Scientist: The binder covers a largely helical surface of MGME1, the mitochondrial genome maintenance exonuclease, where aromatic side chains lie among lysines and arginines.

The target sequence is: VPQNWFPIFNPERSDKPNASDPSVPLKIPLQRNVIPSVTRVLQQTMTKQQVFLLERWKQRMILELGEDGFKEYTSNVFLQGKRFHEALESILSPQETLKERDENLLKSGYIESVQHILKDVSGVRALESAVQHETLNYIGLLDCVAEYQGKLCVIDWKTSEKPKPFIQSTFDNPLQVVAYMGAMNHDTNYSFQVQCGLIVVAYKDGSPAHPHFMDAELCSQYWTKWLLRLEEYTEKKKNQ

The starting minibinder, 104 residues long, is: SPELAEELVQSIEWLAKEVEELLRMGDLWYAAWMARMAVDFAEDLGDPELVRLAAELIVLVARIAGRPELVEEAIRVFEELARRNPDPEIREIAEEAIRRLREL

Co-folded model of the target and the binder:
């Protein structure tokens, strides 16, 4: 149980975006500051078992590919992930232009993988948008806020390769989503709040992506775990 | 090495505890994800008893979830394991897991 509880939802904020808002999704720019990002907090508070599992995966990949092969593989995975997020932002933006749409960017297995999910996504409110929790002092960059099957969600897009689909993922994807959610719900740049989350795992070979919906109750349970990780991070920094 | 084997056992035990917590939270998909990771690491160790533990976790999650798509994915995991693994004891564990999953 965290020592300093803080609610994930803001009772003074509407669950519904203002009808008079512009139709263009919010894209709050990420500001440099000294407060930690969600991903840094999670990376700095991994258990030794999480670290061991990830290092074991790395060593297996190096054994199979060689060190140079592994570097090339990880660079390609990173590049493909960036291209995937760029493509999704372009697809979901209502005001995209021709110079923002690269035909090769849209021709990926990952984009094919999410097509059935995208049909259920509407009402996009934010894309690649910064969030800051000014009270708890952390920042993030959320991928998307939109309705999924009629529920307004913080949506996080993840890529996965089939030969070793589970080892590349972080163990903490749900914590990342709820951390963004809690920050957004208390960020003065936003006038509405979100109570649900969605993690979408897209596959390189174009296989149908898996949507993982998190309702408000589940998000609240993960929020408690996020607060513990943030508390652990803060304590580690006090001792430095 | 003995130190590597011990850390794998500890990590699989940690994954089992995470699966139990995720099931209590009602996050059935993430519970299935963690159980499948346990299979991967048990296979790395090549220890049939750890593979059996991971298989029990996957079957447990599939039963509690009651979701056909999770059952089908679990079957696929064990079909690949049975197809590629040279150890006949591990292949038998995978085949038994498939039989149990098909009865759900």
């Amino acid at each position: 149980v965290p020592q300093n509880w803080f609610p994930i939802f803001n009772p003074e904020r509407s669950d519904k975006p203002n009808a008079s808002d512009p139709s263009v999704p919010l894209k709050i720019p990420l500001q440099r500051n000294v407060i930690p990002s969600v991903t840094r907090v999670l990376q700095q508070t991994m258990t030794k078992q999480q670290v061991f599992l990830l290092e074991r995966w790395k060593q297996r990949m190096i054994l199979e590919l060689g060190e140079d092969g592994f570097k090339e593989y990880t660079s390609n995975v990173f590049l493909q992930g960036k291209r995937f997020h760029e493509a999704l932002e372009s697809i979901l933006s209502p005001q995209e232009t021709l110079k923002e749409r690269d035909e090769n960017l849209l021709k990926s297995g990952y984009i094919e993988s999410v097509q059935h999910i995208l049909k259920d996504v509407s009402g996009v409110r934010a894309l690649e948008s910064a969030v800051q929790h000014e009270t708890l002092n952390y920042i993030g960059l959320l991928d998307c806020v939109a309705e999924y099957q009629g529920k307004l969600c913080v949506i996080d897009w993840k890529t996965s390769e089939k030969p070793k689909p589970f080892i590349q993922s972080t163990f903490d994807n749900p914590l990342q989503v709820v951390a963004y959610m809690g920050a957004m719900n208390h960020d003065t740049n936003y006038s509405f709040q979100v109570q649900c989350g969605l993690i979408v795992v897209a596959y390189k070979d174009g296989s149908p992506a898996h949507p993982h919906f998190m309702d408000a109750e589940l998000c609240s349970q993960y929020w408690t775990k996020w607060l513990l990780r943030l508390e652990e991070y803060t304590e580690k920094k006090k001792n430095q | 090495s003995p130190e590597l084997a011990e850390e794998l056992v500890q990590s699989i035990e940690w994954l089992a505890k995470e699966v139990e917590e995720l099931l209590r939270m009602g996050d059935l998909w993430y519970a299935a994800w963690m159980a499948r990771m346990a299979v991967d690491f048990a296979e790395d160790l090549g220890d049939p008893e750890l593979v059996r533990l991971a298989a029990e976790l996957i079957v447990l999650v599939a039963r509690i979830a009651g979701r056909p798509e999770l059952v089908e994915e679990a079957i696929r995991v064990f079909e690949e394991l049975a197809r590629r693994n040279p150890d006949p004891e591990i292949r038998e564990i995978a085949e038994e897991a498939i039989r149990r999953l098909r009865e759900l």

How do they meet?

Colleague: All the structures and binding effects we discuss are computed, not measured. The binder's first helix runs from target F52 and L53 to target Y222 and K225. Binder D27, in the following loop, hydrogen-bonds to target H212 and Y222, and the second helix covers target H210, F171 and R60.

Scientist: Suppose this parent sequence acquires L4V, D27V and D44W. Which way does binding move?

Colleague: Sharply downward, the predictions say. In the parent, binder L4 rests against target F52 and R56, binder D27 makes its hydrogen bonds, and binder D44 forms a salt bridge with target R60. Valine cannot supply those hydrogen bonds, nor tryptophan that charge. But this candidate has no reliable placement on the target, and no single substitution can be blamed. The parent stays.

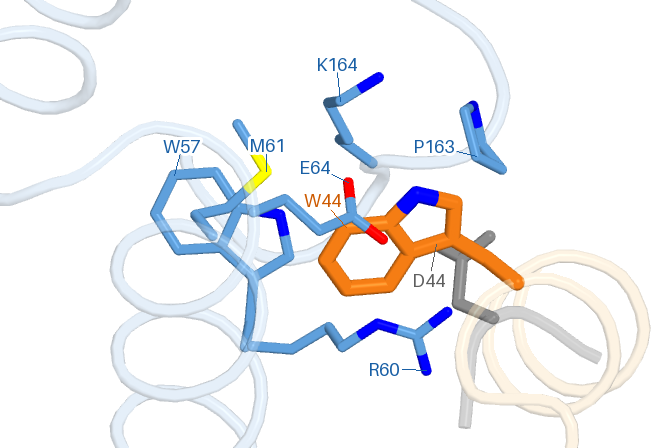
D44W, with the old binder laid onto the new pose, shows the old side chain in gray, the new in orange and target residues including W57, R60 and K164 in blue. Here and below, any dashes link polar atoms that lie close in one sampled model; only those that persist from model to model count as bonds in the text.

Scientist: Does a candidate with S11Q, M25W and D40F bind more tightly or more loosely than the parent sequence?

Colleague: More loosely, as modelled, so it is dropped. In helix 1, Q11 keeps target F52 but exchanges target L53 for Q49. W25 loses methionine's contact with target K225 and the backbone hydrogen bond to target Q221. In helix 2, F40 reaches target R60, K164 and I167, where aspartate has no lasting contact. An aromatic ring may suit that positively charged patch poorly, though any of the three could be responsible.

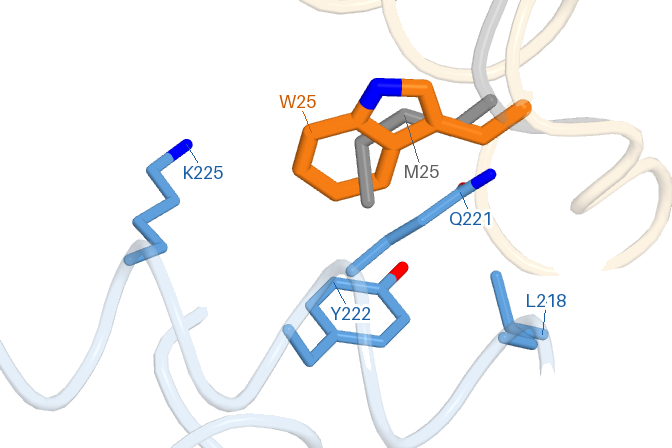
M25W is shown with target L218, Q221, Y222 and K225.

Scientist: Tell me whether L53R, E56A and L60A, in the binder's third helix, leave binding better or worse.

Colleague: Neither; predicted binding is about equal, and the parent is retained. None of these positions holds a contact with the target before or after. The binder sits differently, with no evident advantage.

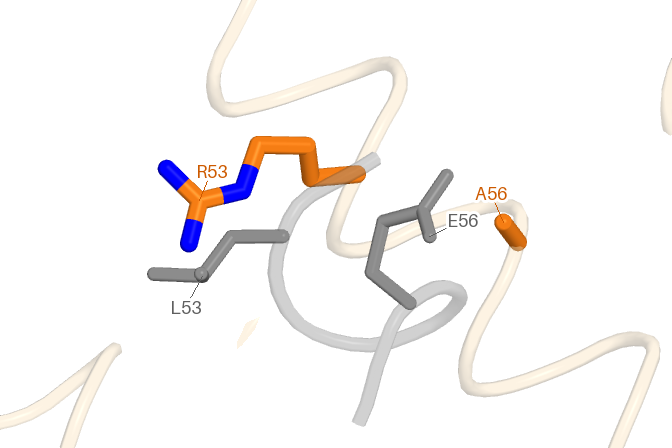
Binder substitutions L53R and E56A are shown, with no target residue near enough to draw.

Scientist: Is binding worse or better with A32V, L53R and L60R in the binder?

Colleague: Better, by prediction, and this becomes the parent sequence. Position 32 in helix 2 and the two helix 3 positions have no steady target partner in either version, so contacts don't explain the gain. Valine might improve packing within the binder, and the arginines might suit solvent better than leucines, but their contributions aren't separated.

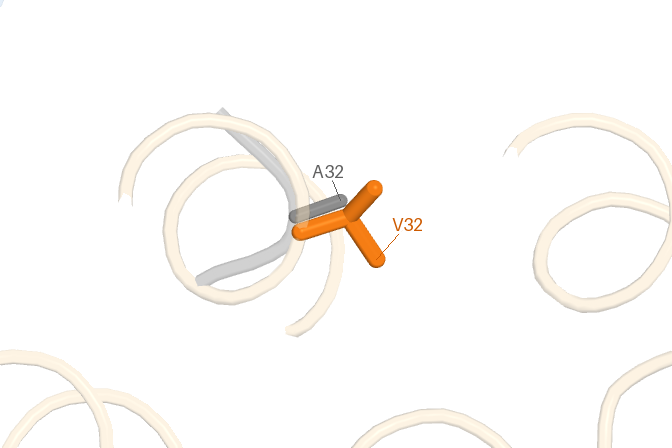
A32V is shown, with no target residue in drawing range.

Scientist: Does A74V weaken the interaction?

Colleague: No, the modelled interaction tightens slightly, and V74 is carried forward. Neither residue at this helix 4 position engages the target, and binder Y30 even loses its hydrogen bond to target N173. The benefit is presumably indirect, perhaps from a larger hydrophobic side chain supporting the fold.

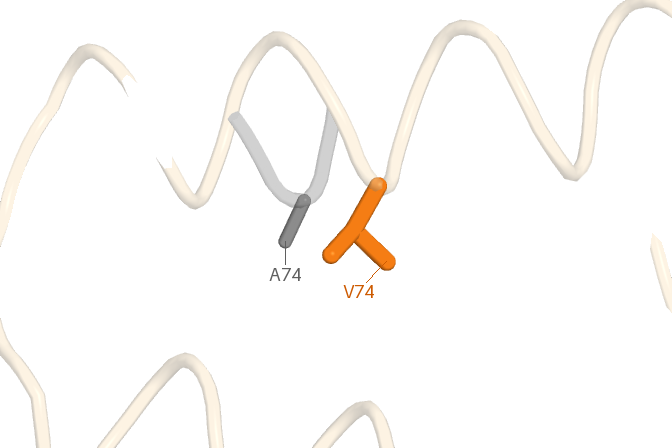
A74V is shown, with no target residue close by.

Scientist: If the parent now gains E7F and M37F, where does binding go?

Colleague: Probably nowhere; the prediction stays flat. Binder F7 lies against target F52, as the glutamate does. In helix 2, F37 keeps methionine's contact with target F171 and adds target P165 and F166. Binder Y30 regains its bond to target N173, while binder W29 loses its packing against target H210. The added aromatic surface brings no net benefit, so neither substitution is kept.

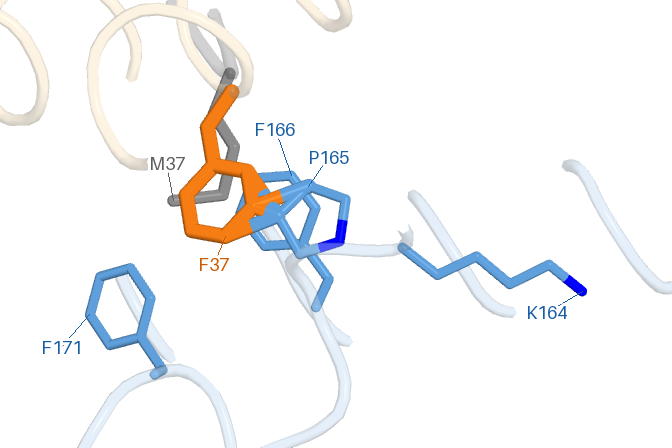
M37F is shown with target K164, P165, F166 and F171.

Scientist: With L22A and D40E, is the hold tighter or looser than the parent's?

Colleague: Much looser in the predictions, and the candidate is discarded. Binder L22, in helix 1, leans on target Y222, which alanine no longer reaches. Binder D40 has a salt bridge to target R60 in this parent, and glutamate loses it despite carrying the same charge. Binder M25 also loses its backbone hydrogen bond to target Q221. Side-chain length plausibly matters at both sites, though we can't divide the loss between them.

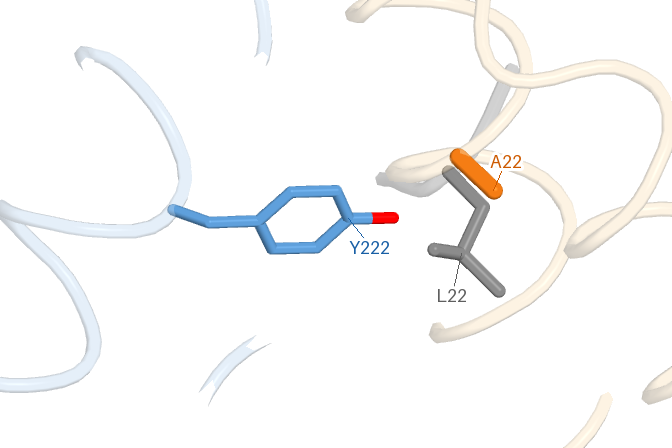
L22A is shown with target Y222.

Scientist: Tell me whether V32L with V74A binds better or worse than the parent sequence.

Colleague: Better, as computed, and both are adopted. Neither position has a lasting target contact before or after. Bulk grows in helix 2 and shrinks in helix 4, which may suit the binder's internal packing, but the interface offers no explanation.

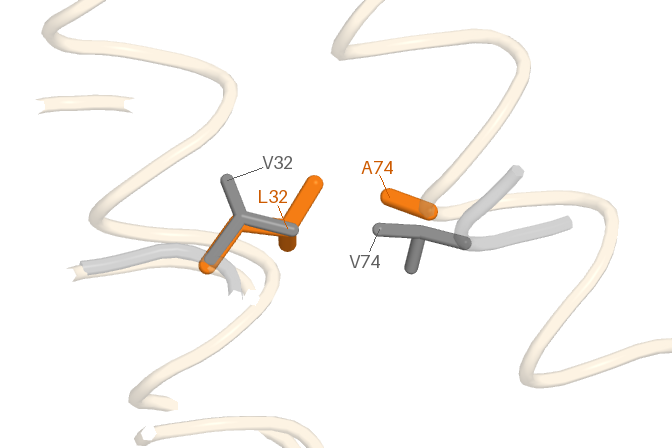
V32L and V74A are shown, with no target residue near enough to include.

Scientist: Is binding worse or better with L32A and A74L?

Colleague: It is expected to be slightly better, making this the new parent sequence. Leucine and alanine trade places, still without engaging the target. Elsewhere, binder F41 picks up target R60, and binder L4 lets go of target R56. A leucine at either position may help set the helices that do face the target.

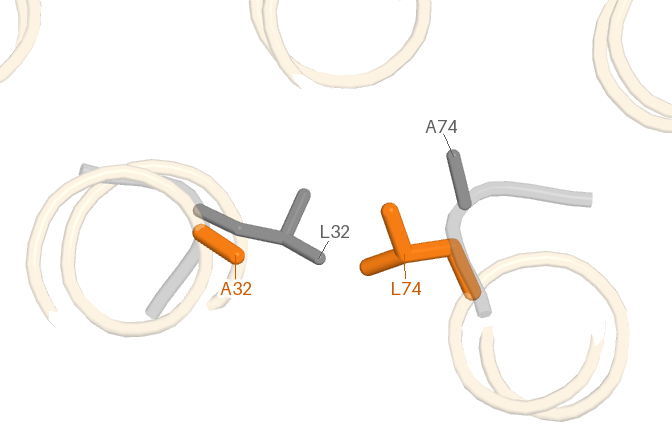
L32A and A74L are shown, with no target residue in drawing range.

Scientist: Do E43L and L74A weaken the interaction?

Colleague: Yes, slightly, in the model, so the parent stands. Neither position 43, in helix 2, nor position 74 contacts the target steadily in either form. This candidate has alanine at both 32 and 74, which might loosen the fold, although replacing a charged glutamate with leucine could also matter.

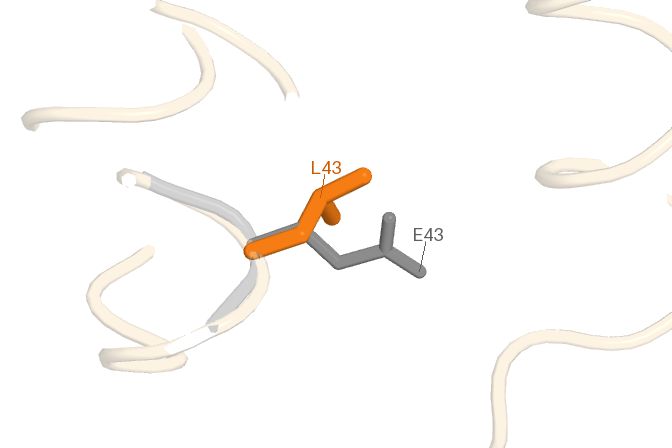
E43L is shown, with no target residue close by.

Scientist: Suppose the parent takes V59A and L74A. Which direction then?

Colleague: Downward, by prediction, and neither is kept. These substitutions trim hydrophobic side chains in helices 3 and 4, with no direct target contact before or after. Yet the interface shifts: binder Y30 loses its hydrogen bond to the backbone of target T170, and binder W33 moves off T170 and gains target F166. Binder R24 gains a hydrogen bond to target Q221. Reduced support behind the binding helices is a possible cause.

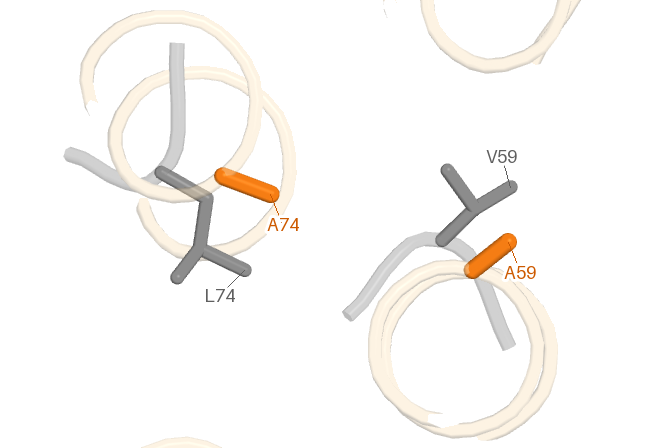
V59A and L74A are shown, with no target residue near enough to draw.

Scientist: Does the candidate with E20I and L74A bind more tightly or more loosely?

Colleague: More loosely, as modelled, so the parent is unchanged. Neither position 20, in helix 1, nor position 74 has a steady target partner before or after, but binder F41 loses touch with target I167. L74A is common to these three weaker candidates, which suggests the leucine matters, though it is never removed alone.

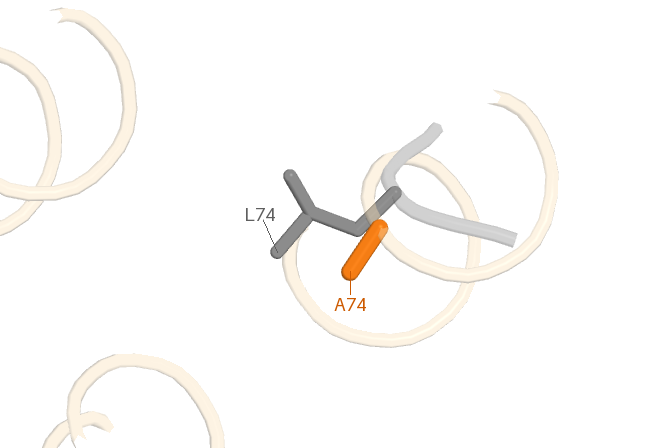
L74A is shown, with no target residue in drawing range.

Scientist: Tell me whether V51I leaves binding better or worse.

Colleague: Neither; computed binding looks about equal, and valine stays. Neither side chain at this helix 3 position engages the target. Along helix 2, binder M37 and D40 gain contact with target P165, while binder M37 and F41 lose target I167. Such shifts may roughly cancel.

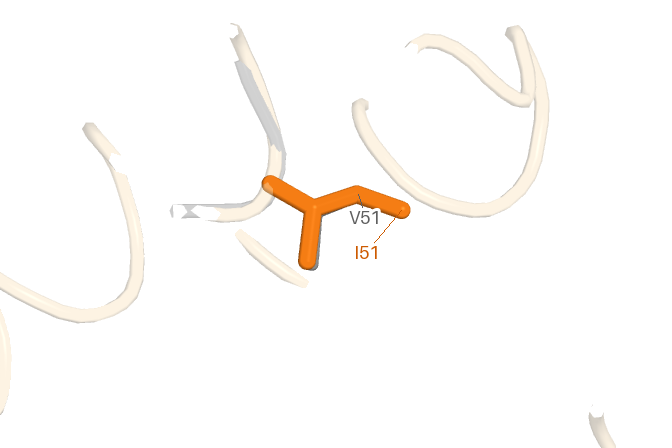
V51I is shown, with no target residue close by.

Scientist: Is binding worse or better with V19A and E73K?

Colleague: Essentially unchanged in the predictions, so these are left out. Position 19, in helix 1, has no lasting target contact either way. In helix 4, K73 rests against target H210 and hydrogen-bonds to it, which the glutamate doesn't do. Binder E7 gains a salt bridge to target K48, but binder D40 loses its bridge to target R60. New contacts need not add up to an improvement.

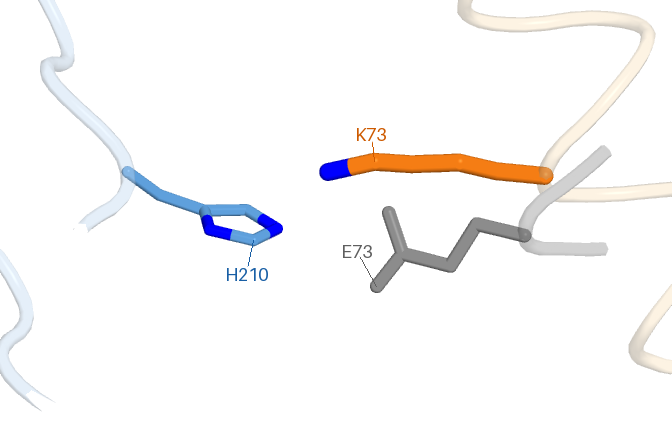
E73K is shown with target H210.

Scientist: Which design comes out best overall?

Colleague: The parent sequence established by L32A and A74L. It differs from the start only by binder L53R, L60R and A74L, yet its predicted binding is far better, and its interface is modelled with confidence.

Its sequence is: SPELAEELVQSIEWLAKEVEELLRMGDLWYAAWMARMAVDFAEDLGDPELVRRAAELIVRVARIAGRPELVEELIRVFEELARRNPDPEIREIAEEAIRRLREL

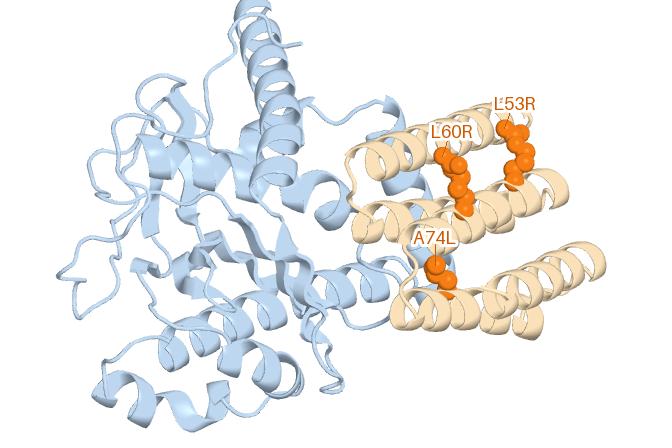
The whole final complex is shown with the target in pale blue, the binder in pale orange and the side chains that differ from the start as orange spheres.

Scientist: What does this target want from a binder?

Colleague: The predictions favor hydrophobic coverage with well-placed polar partners. On helix 1, binder L4, L8, W14 and L15, with the small S11, cover target F52, L53 and F171. Binder L22 and M25 meet target Y222, and binder E21 pairs with target K225. Binder D27 hydrogen-bonds to target H212 and Y222. On helix 2, aromatic W29, Y30, W33 and F41, with M34 and M37, span the surface from target H210 past F171 to R56. Short acidic side chains at binder 40 and 44 pair with target R60, K164 and R56.

The predictions disfavor the combinations that shorten binder L22 or replace those aspartates, and extra aromatic bulk at the interface brings no gain in the candidates tried. The improvements all come from positions without steady target contact. So the favored design keeps the binding face, carries arginines at binder 53 and 60, whose separate value is untested, and avoids alanine at both 32 and 74 together, with a leucine at 74 slightly preferred to one at 32.